Side-chain requirements for an antibody against a helix-hairpin-helix protein

A site that mixes acidic, basic and neutral polar side chains with small hydrophobic patches poses a problem of balance: a binder has to cover the nonpolar surface while finding partners for the polar groups it removes from water. The helix-hairpin-helix domain-containing protein from Ignavibacteria bacterium presented such a site to an antibody Fv.

Target sequence: MATPGKGSQNMININNCSVDELASLPNVGRDKAQDIVSHRPYRSWNDLNNVPGISRDVIDNLRNRVTF

Starting Fv: VH: EVQLQESGPGLVKPSQSLSLTCTVTGYISEYFYQNNWLRQLPGNKLEWMGYINLGGIIAYNPSLKRRISITRDTSKNQFFLQLNSVTTEDTATYYCARLELGNRNRLYYWGQGTSVTVSS VL: DIQMTQTTSSLSASLGDRVTISCRASQDIHRVLNWYQQKPDGTVKLLIYYSKNLQSGVPSRFSGSGSGTDYSLTISNLDQDDIATYFCQQGYGILRTFGGGTKLEIK

The predicted pose of the binder on its target:
């Protein structure tokens, strides 16, 4: 079965996804996922820097997996 | 379009294990996904049981965690449910469901459901 | 656990009607609320995610609203194909949980 291209097509919308969807990303976990959801909305990566407990590793993983 | 089909025995005896297979067919993308198991108990009680995602990460409903196992065979596009030590309270319609997230689209495919009765 | 309550278990309406199905959460779920349609043959599809976003392929006569603890699904211009049971589901808590369902019948 043919697969489509990867990369930009594999994005989760950070402003409307569920906690489980975020928690399934590497290094996010359920507690951080709930913190992200409760501090919505996000318009830029700068907005994410202010979420309590979010680490550089979490942000770096999000850059490749989420969209606004 | 992706299709999911549950398969497995429709009758299981108490104290034994319930084993189901979900087969995913059609155009299968490498988009981020969660492959879920759910069940509908009597009285319209829908219950999420657990998932296995693209990266092999597993999550379980805490009420089932001691009895449940979700595994997969990616070469056959299958994922599996095992529920141990069943009782008549595990009688339900079991669904597999696949959530795909890509390119701002949300695609959530459900199997047709398979009825499982736990009875002597 | 977050409890989801659909107090109306069954409702009857006529073709062309507009109906609203309610769902209440036991705590704030930050609009992480889905609506599902289960047809009489048991097949299930997602209608609405994140309170108000219409799933691809779902007719625009379906709409969702709500925030905090109170949510609703509105179906306009009821069609024979809308005979189904409708479930809400929250995705904010540690455990996904569903409402008890609202069965819609067309008289």
């Amino acid at each position: 079965m043919a697969t489509p291209g990867k990369g930009s097509q594999n994005m989760i919308n950070i402003n409307n996804c569920s906690v489980d969807e975020l928690a399934s990303l590497p290094n996010v976990g359920r507690d951080k996922a709930q913190d992200i959801v409760s501090h919505r909305p996000y318009r830029s990566w700068n907005d994410l820097n202010n979420v309590p407990g979010i680490s550089r590793d979490v942000i770096d993983n999000l850059r490749n997996r989420v969209t606004f | 379009e992706v299709q999911l089909q549950e398969s497995g025995p429709g009758l299981v005896k108490p104290s034994q294990s319930l084993s189901l297979t979900c087969t995913v067919t059609g155009y299968i993308s490498e988009y981020f996904y969660q492959n879920n198991w759910l069940r509908q108990l009597p009285g319209n009680k829908l219950e999420w049981m657990g998932y296995i995602n693209l990266g092999g990460i597993i999550a379980y409903n805490p009420s089932l965690k001691r009895r449940i196992s979700i595994t997969r065979d990616t070469s056959k596009n299958q994922f599996f449910l095992q529920l141990n030590s069943v009782t008549t309270e595990d009688t339900a319609t079991y669904y597999c469901a696949r959530l795909e997230l890509g390119n701002r689209n949300r695609l959530y495919y459900w199997g047709q459901g398979t009825s499982v009765t736990v009875s002597s | 656990d977050i409890q989801m309550t659909q107090t109306t278990s069954s409702l009857s309406a006529s073709l062309g009607d507009r109906v609203t199905i309610s769902c209440r959460a036991s705590q704030d779920i930050h609009r992480v609320l889905n609506w599902y349609q289960q047809k009489p043959d048991g097949t299930v599809k997602l209608l609405i995610y994140y309170s108000k976003n219409l799933q691809s392929g779902v007719p625009s006569r379906f709409s969702g609203s709500g925030s905090g603890t109170d949510y609703s699904l509105t179906i306009s211009n009821l069609d024979q194909d809308d005979i189904a049971t409708y479930f809400c589901q929250q995705g904010y808590g540690i455990l996904r949980t569903f409402g008890g369902g609202t069965k819609l019948e067309i008289k």

Binder residues are marked HC (heavy chain) or LC (light chain), and numbering runs sequentially along each chain rather than by an antibody scheme. All structures and outcomes were predicted by computation, and none was checked in the laboratory.

In the starting model, LC R96 and HC R106 formed salt bridges with target D20 and E21, respectively. HC F32 and HC L101 lay against target I12, and LC G91 made a backbone hydrogen bond with target V19. Each design was made from, and compared with, the best so far, called the working design.

Design 1. Three HC swaps, Y to G at position 27, I to S at position 57 and L to G at position 101, sent computed binding sharply down. No reliable pose emerged. HC L101 had rested against target I12 and E21, whereas the other two residues had made little or no contact. Removing the leucine probably left a gap, although the new glycines may also have loosened their loops.

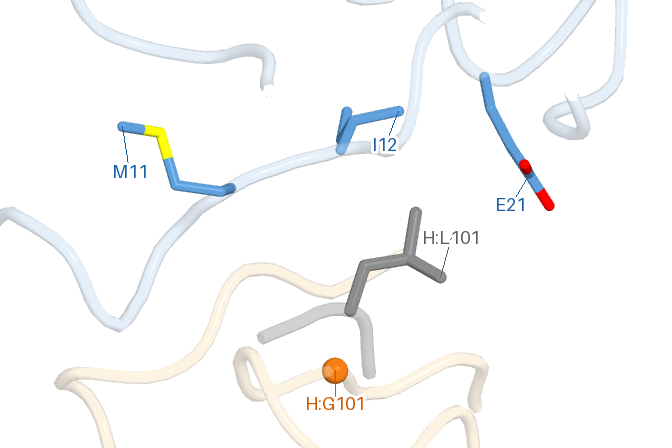
HC L to G at position 101 is overlaid on the earlier pose, with the old side chain gray, the new residue orange and target M11, I12 and E21 blue. In every panel, a dashed line is a polar contact in that particular model; the text goes by what most predictions agree on, which may be fewer bonds.

Design 2. With LC Y to H at position 49, computed binding went up. This framework tyrosine had only grazed target N16, but histidine settled against it and hydrogen-bonded to its backbone. Neighbouring LC Y50 gained a hydrogen bond to the backbone of target N15. The smaller, polar ring apparently suited this stretch of backbone, and this became the working design.

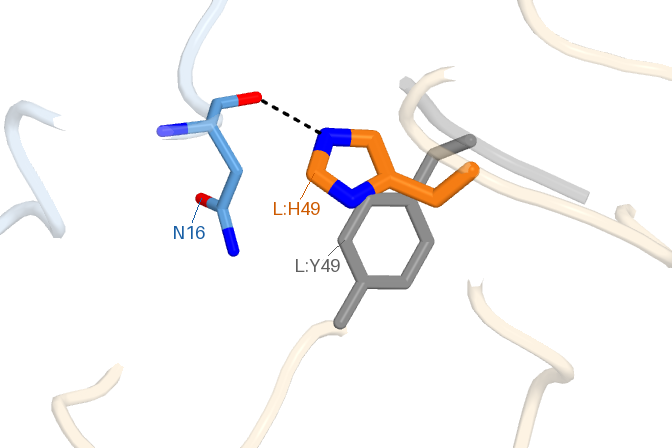
LC Y to H at position 49 is shown beside target N16.

Design 3. Swapping LC G to H at position 93 brought computed binding far down. The glycine had lightly touched target V19 and Q34, and the variant could not be placed reliably. The loop may have lacked room for a side chain or needed a backbone shape that favors glycine.

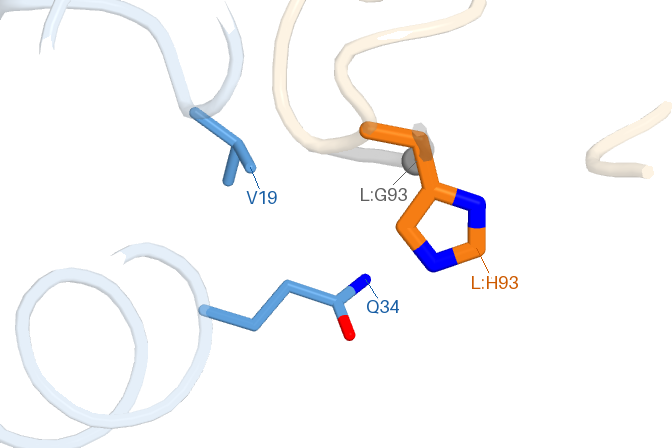
LC G to H at position 93 is overlaid on the earlier pose near target V19 and Q34.

Design 4. HC N to S at position 53 was combined with LC V to M at position 32 and LC R to F at position 96, and computed binding fell steeply. The complex had no dependable pose. Previously, HC N53 had hydrogen-bonded to the backbone of target S24, LC V32 had contacted target S18, and LC R96 had paired with target D20. Losing that charge pair was a plausible cause, but it was not isolated.

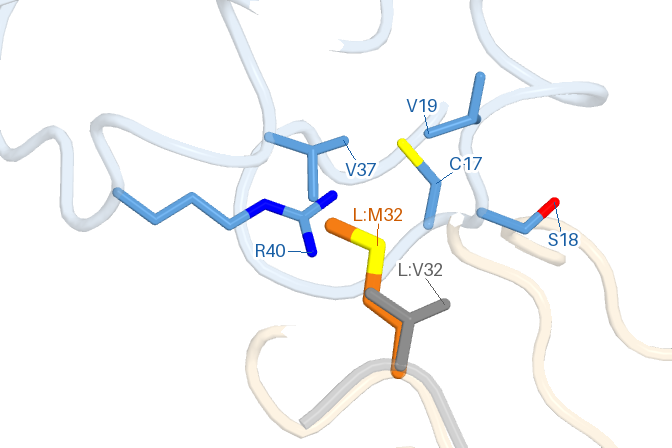
LC V to M at position 32 is superimposed on the earlier pose near target S18, V19 and V37.

Design 5. After HC I to L at position 57, HC R to V at position 104 and LC V to T at position 32, computed binding went down. HC 57 shifted its faint contact from target S24 to A23, HC 104 still had no steady partner, and HC N103 lost contact with target T67. LC T32 met target S18 as valine had. These small changes did not clearly explain the decline.

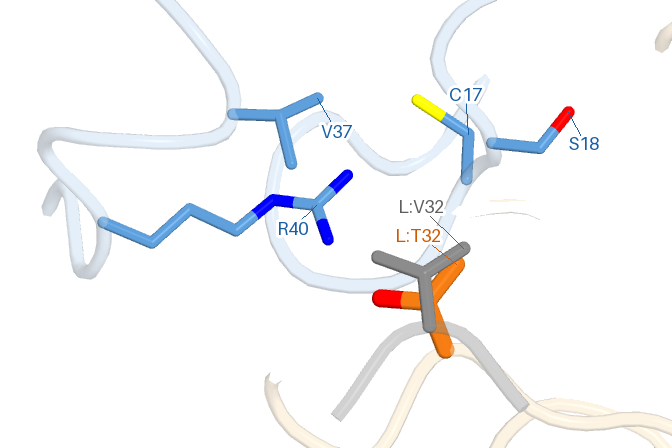
LC V to T at position 32 appears with target C17, S18, V37 and R40.

Design 6. Pairing HC L to Y at position 99 with LC Y to N at position 50 lowered computed binding. The Fv took a different pose. HC 99 left target E21 and only brushed target H39, while LC 50 exchanged target N15 and N16 for contact with target Q34 and a hydrogen bond to target D35. The new arrangement seemingly did not make up for the old one.

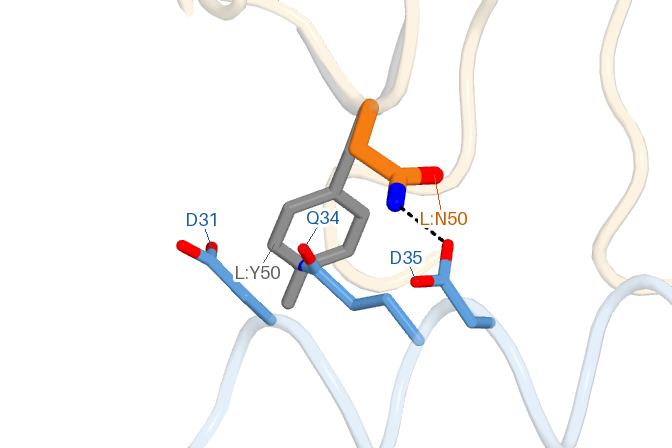
LC Y to N at position 50 is shown near target D31, Q34 and D35, with the old binder laid onto the new pose.

Design 7. The swaps were HC Y to F at position 51, HC R to L at position 104 and LC G to K at position 93, and computed binding dropped sharply. No trustworthy pose was found, although none of the replaced residues had made more than glancing contact. Given design 3, losing LC G93 may have been enough.

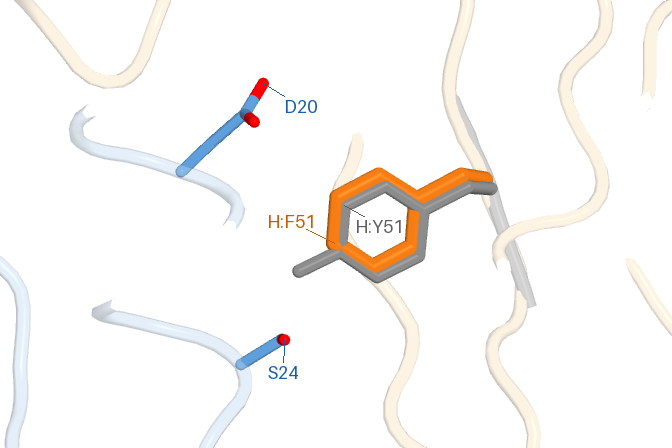
HC Y to F at position 51 is overlaid on the earlier pose beside target D20 and S24.

Design 8. LC H to S at position 49 together with LC R to N at position 96 drove computed binding far down. The pose became uncertain. The histidine had engaged target N16 and the arginine target D20. Shorter, neutral side chains probably reached these partners poorly, and asparagine could not form a salt bridge.

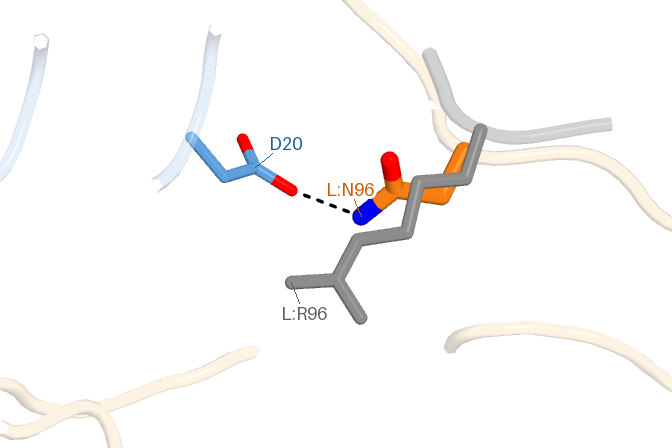
LC R to N at position 96 is drawn with target D20.

Design 9. When HC E to Y at position 30 accompanied LC I to K at position 94, computed binding rose. The lysine kept isoleucine's contact with target R30 and added a backbone hydrogen bond to it, contact with target Q34 and a salt bridge with target D31. HC Y30 only skimmed target N10, much as glutamate had, while HC F32 gained contact with target R65. Both swaps entered the working design, with their separate contributions unresolved.

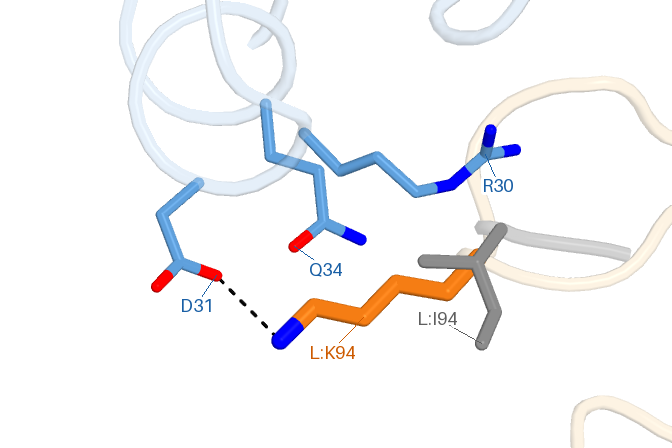
LC I to K at position 94 is shown among target R30, D31 and Q34.

Design 10. With HC F to M at position 32 and LC G to N at position 93, computed binding went down by a large margin. The model found no settled pose. The HC F32 ring had lain against target N10, L25 and R65, and flexible methionine may have covered them less well. However, another replacement of LC G93 had been very costly on its own.

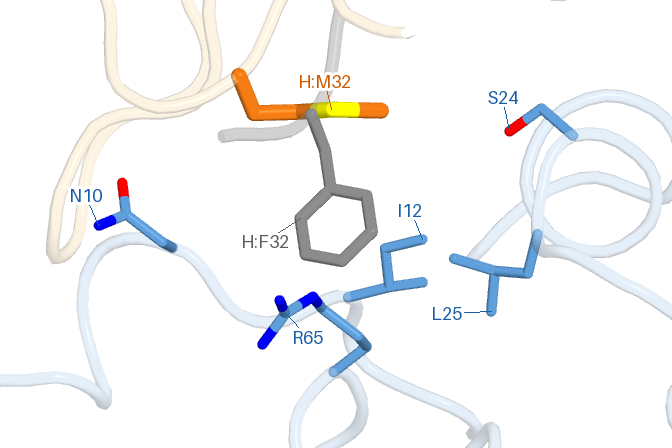
HC F to M at position 32 is superimposed on the earlier pose near target N10, I12, L25 and R65.

Design 11. A lone swap, HC Y to Q at position 30, reduced computed binding. Both residues merely brushed target N10, so the contacts did not explain the preference. The result nonetheless suggested that tyrosine had contributed to the gain in design 9.

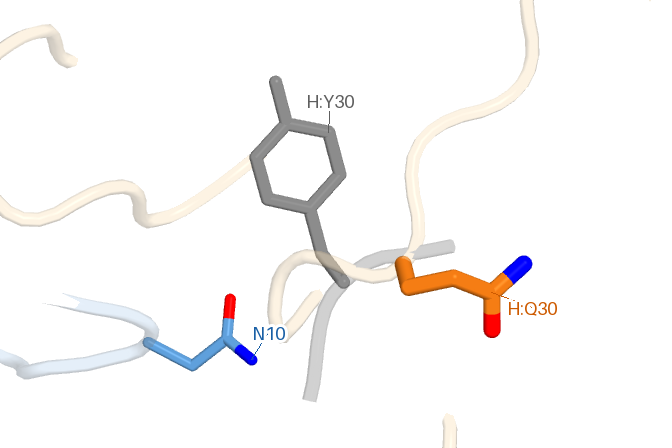
HC Y to Q at position 30 appears beside target N10.

Design 12. Changing HC N to E at position 53 took computed binding steeply down. Asparagine had hydrogen-bonded to the backbone of target S24, and the variant had no reliable pose. Glutamate is longer and cannot donate a side-chain hydrogen bond, and its charge may have been repelled by target D20 and E21.

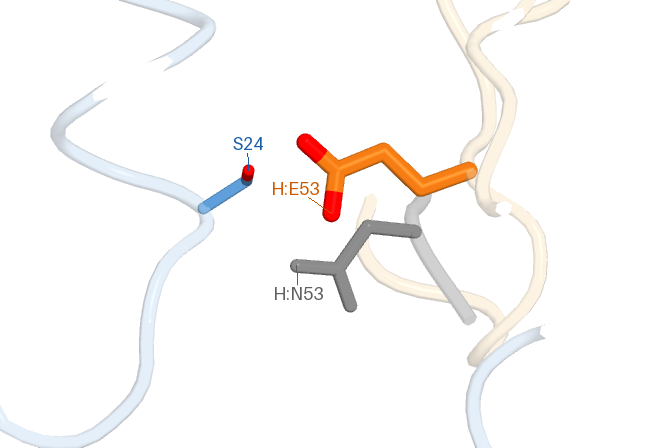
HC N to E at position 53 is shown with target S24.

Design 13. LC K to F at position 94 left computed binding essentially unchanged. The ring lay against target R30, D31 and Q34 without lysine's salt bridge or backbone hydrogen bond. Elsewhere, HC Y30 reached target P4, and HC F32 traded contact with target R65 for a backbone hydrogen bond to target N10. The salt bridge thus seemed replaceable, but the working design kept lysine.

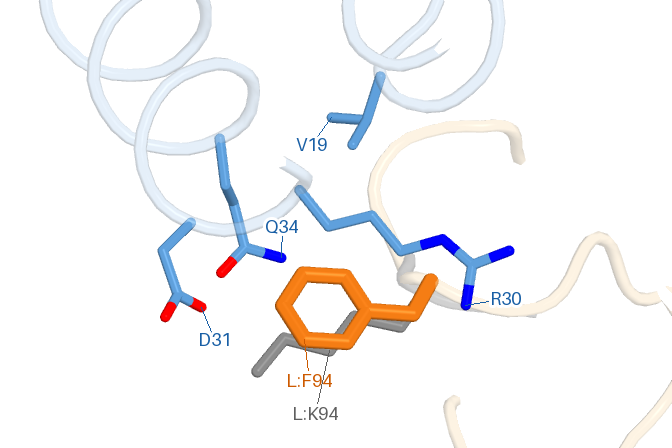
LC K to F at position 94 is drawn with target V19, R30, D31 and Q34.

Design 14. Combining HC F to Y at position 32, HC L to K at position 101 and LC K to I at position 94 cut computed binding severely. No pose could be assigned with confidence. The HC swaps put a hydroxyl and a charge where nonpolar side chains had met target L25 and I12, possibly making burial costly. The LC swap also removed the charged partner of target D31.

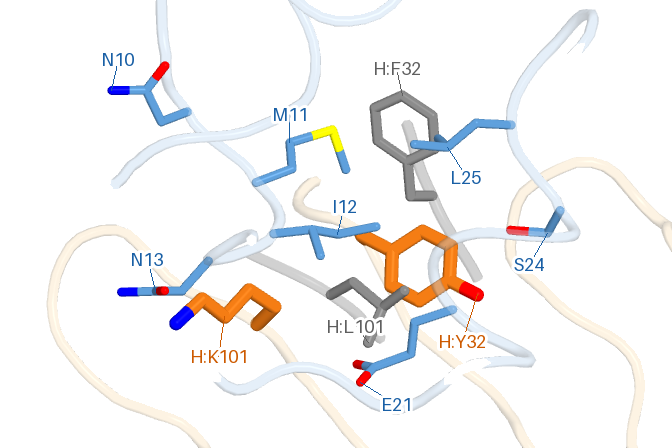
HC F to Y at position 32 and HC L to K at position 101 appear near target N10, I12, E21 and L25.

Design 15. This design carried HC Y to R at position 30, HC G to K at position 102 and LC G to S at position 91, and computed binding went far down. LC S91 kept the backbone bond to target V19 and added contact with target S18. Both HC positions, however, lost their light contacts around target N10, while HC F32 parted from target R65 and HC L101 from target E21. The losses pointed toward disturbed HC loops without singling out a swap.

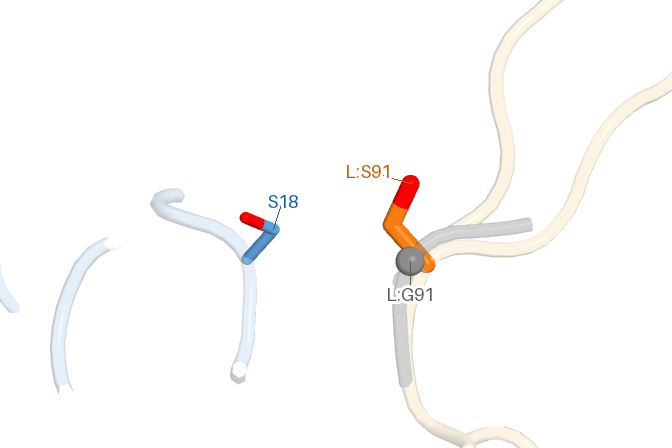
LC G to S at position 91 is shown beside target S18.

Design 16. HC L to Y at position 101, LC K to F at position 94 and LC R to K at position 96 together raised computed binding. HC Y101 still covered target I12 and E21, LC F94 lay against target R30 and Q34, and LC K96 preserved the salt bridge with target D20. HC Y30 and HC F32 gained backbone hydrogen bonds to target N10, perhaps outweighing the lost contacts of HC N53 with target S24 and HC L99 with target E21. All three swaps joined the working design. LC F94 alone had been neutral, and no single swap could be credited.

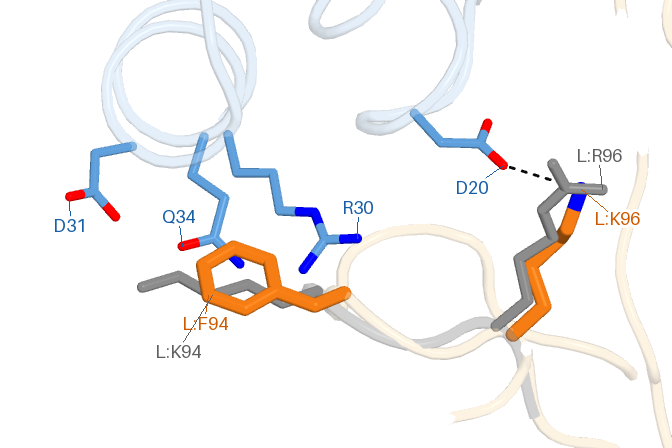
LC K to F at position 94 and LC R to K at position 96 are drawn with target D20, R30, D31 and Q34.

Design 17. Following LC H to Y at position 49 and LC G to L at position 91, computed binding fell sharply. The variant lacked a dependable pose. The first swap undid design 2, and the second may have crowded the close approach between the backbones of LC 91 and target V19.

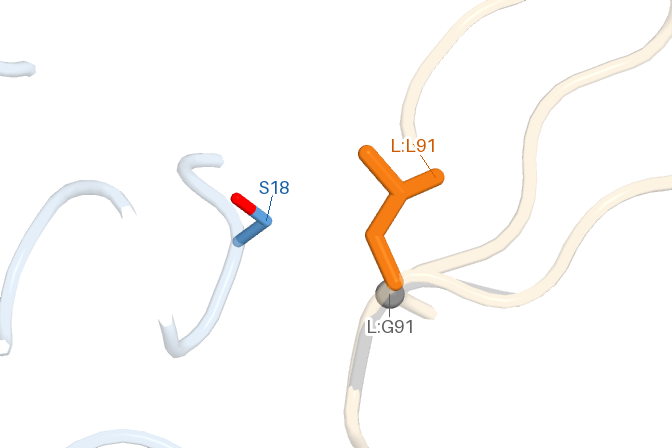
LC G to L at position 91 is overlaid on the earlier pose beside target S18.

Design 18. On its own, HC G to L at position 102 sent computed binding far down. Glycine had shared a backbone-to-backbone hydrogen bond with target M11, whereas leucine only grazed target Q9, and HC F32 also lost contact with target M11. The added bulk probably held the two backbones apart, and new contacts from HC Y51 to target D20 and HC L99 to target E21 did not compensate.

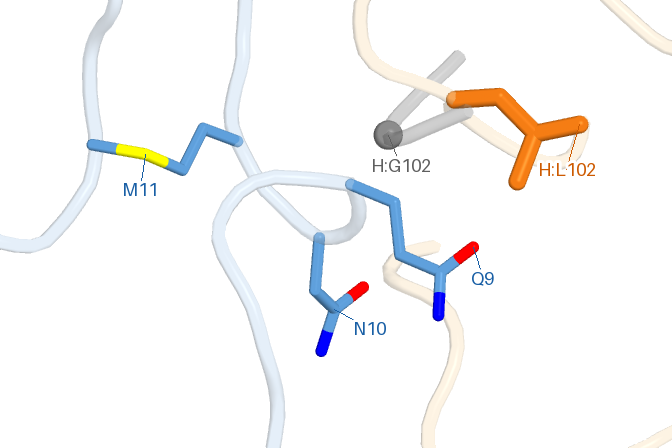
HC G to L at position 102 is shown with target Q9, N10 and M11.

Design 16 was the best overall, with a confidently modelled interface and computed binding far above that of the start. It carried the new residues HC Y30, HC Y101, LC H49, LC F94 and LC K96.

Final Fv: VH: EVQLQESGPGLVKPSQSLSLTCTVTGYISYYFYQNNWLRQLPGNKLEWMGYINLGGIIAYNPSLKRRISITRDTSKNQFFLQLNSVTTEDTATYYCARLEYGNRNRLYYWGQGTSVTVSS VL: DIQMTQTTSSLSASLGDRVTISCRASQDIHRVLNWYQQKPDGTVKLLIHYSKNLQSGVPSRFSGSGSGTDYSLTISNLDQDDIATYFCQQGYGFLKTFGGGTKLEIK

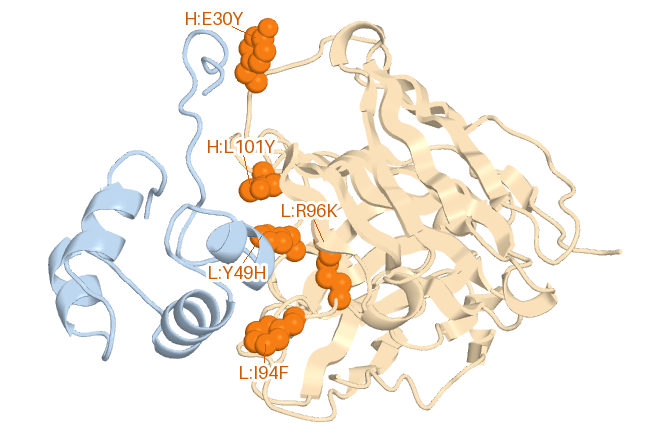
The whole final complex is shown with the target pale blue, the binder pale orange and the side chains that differ from the start as orange spheres.

The predictions favored a binder that met target D20 and E21 with positive charges, supplied by lysine or arginine at LC 96 and by HC R106, which was never varied. Around target N10 to I12, they favored tyrosine at HC 30, phenylalanine at HC 32 and a large uncharged residue, tyrosine or leucine, at HC 101. LC H49 and LC Y50 offered suitable hydrogen bonds to the backbone of target N16 and N15. LC 94 accepted either lysine or phenylalanine against target R30 and Q34, and the unvaried LC Y92 covered target V19 and V37.

The predictions also favored keeping glycine at LC 93 and HC 102, where single swaps to larger residues were very costly, and avoiding glutamate at HC 53. On weaker evidence from combined swaps, they disfavored a side chain at LC 91, a neutral residue at LC 96, and glycine or lysine at HC 101.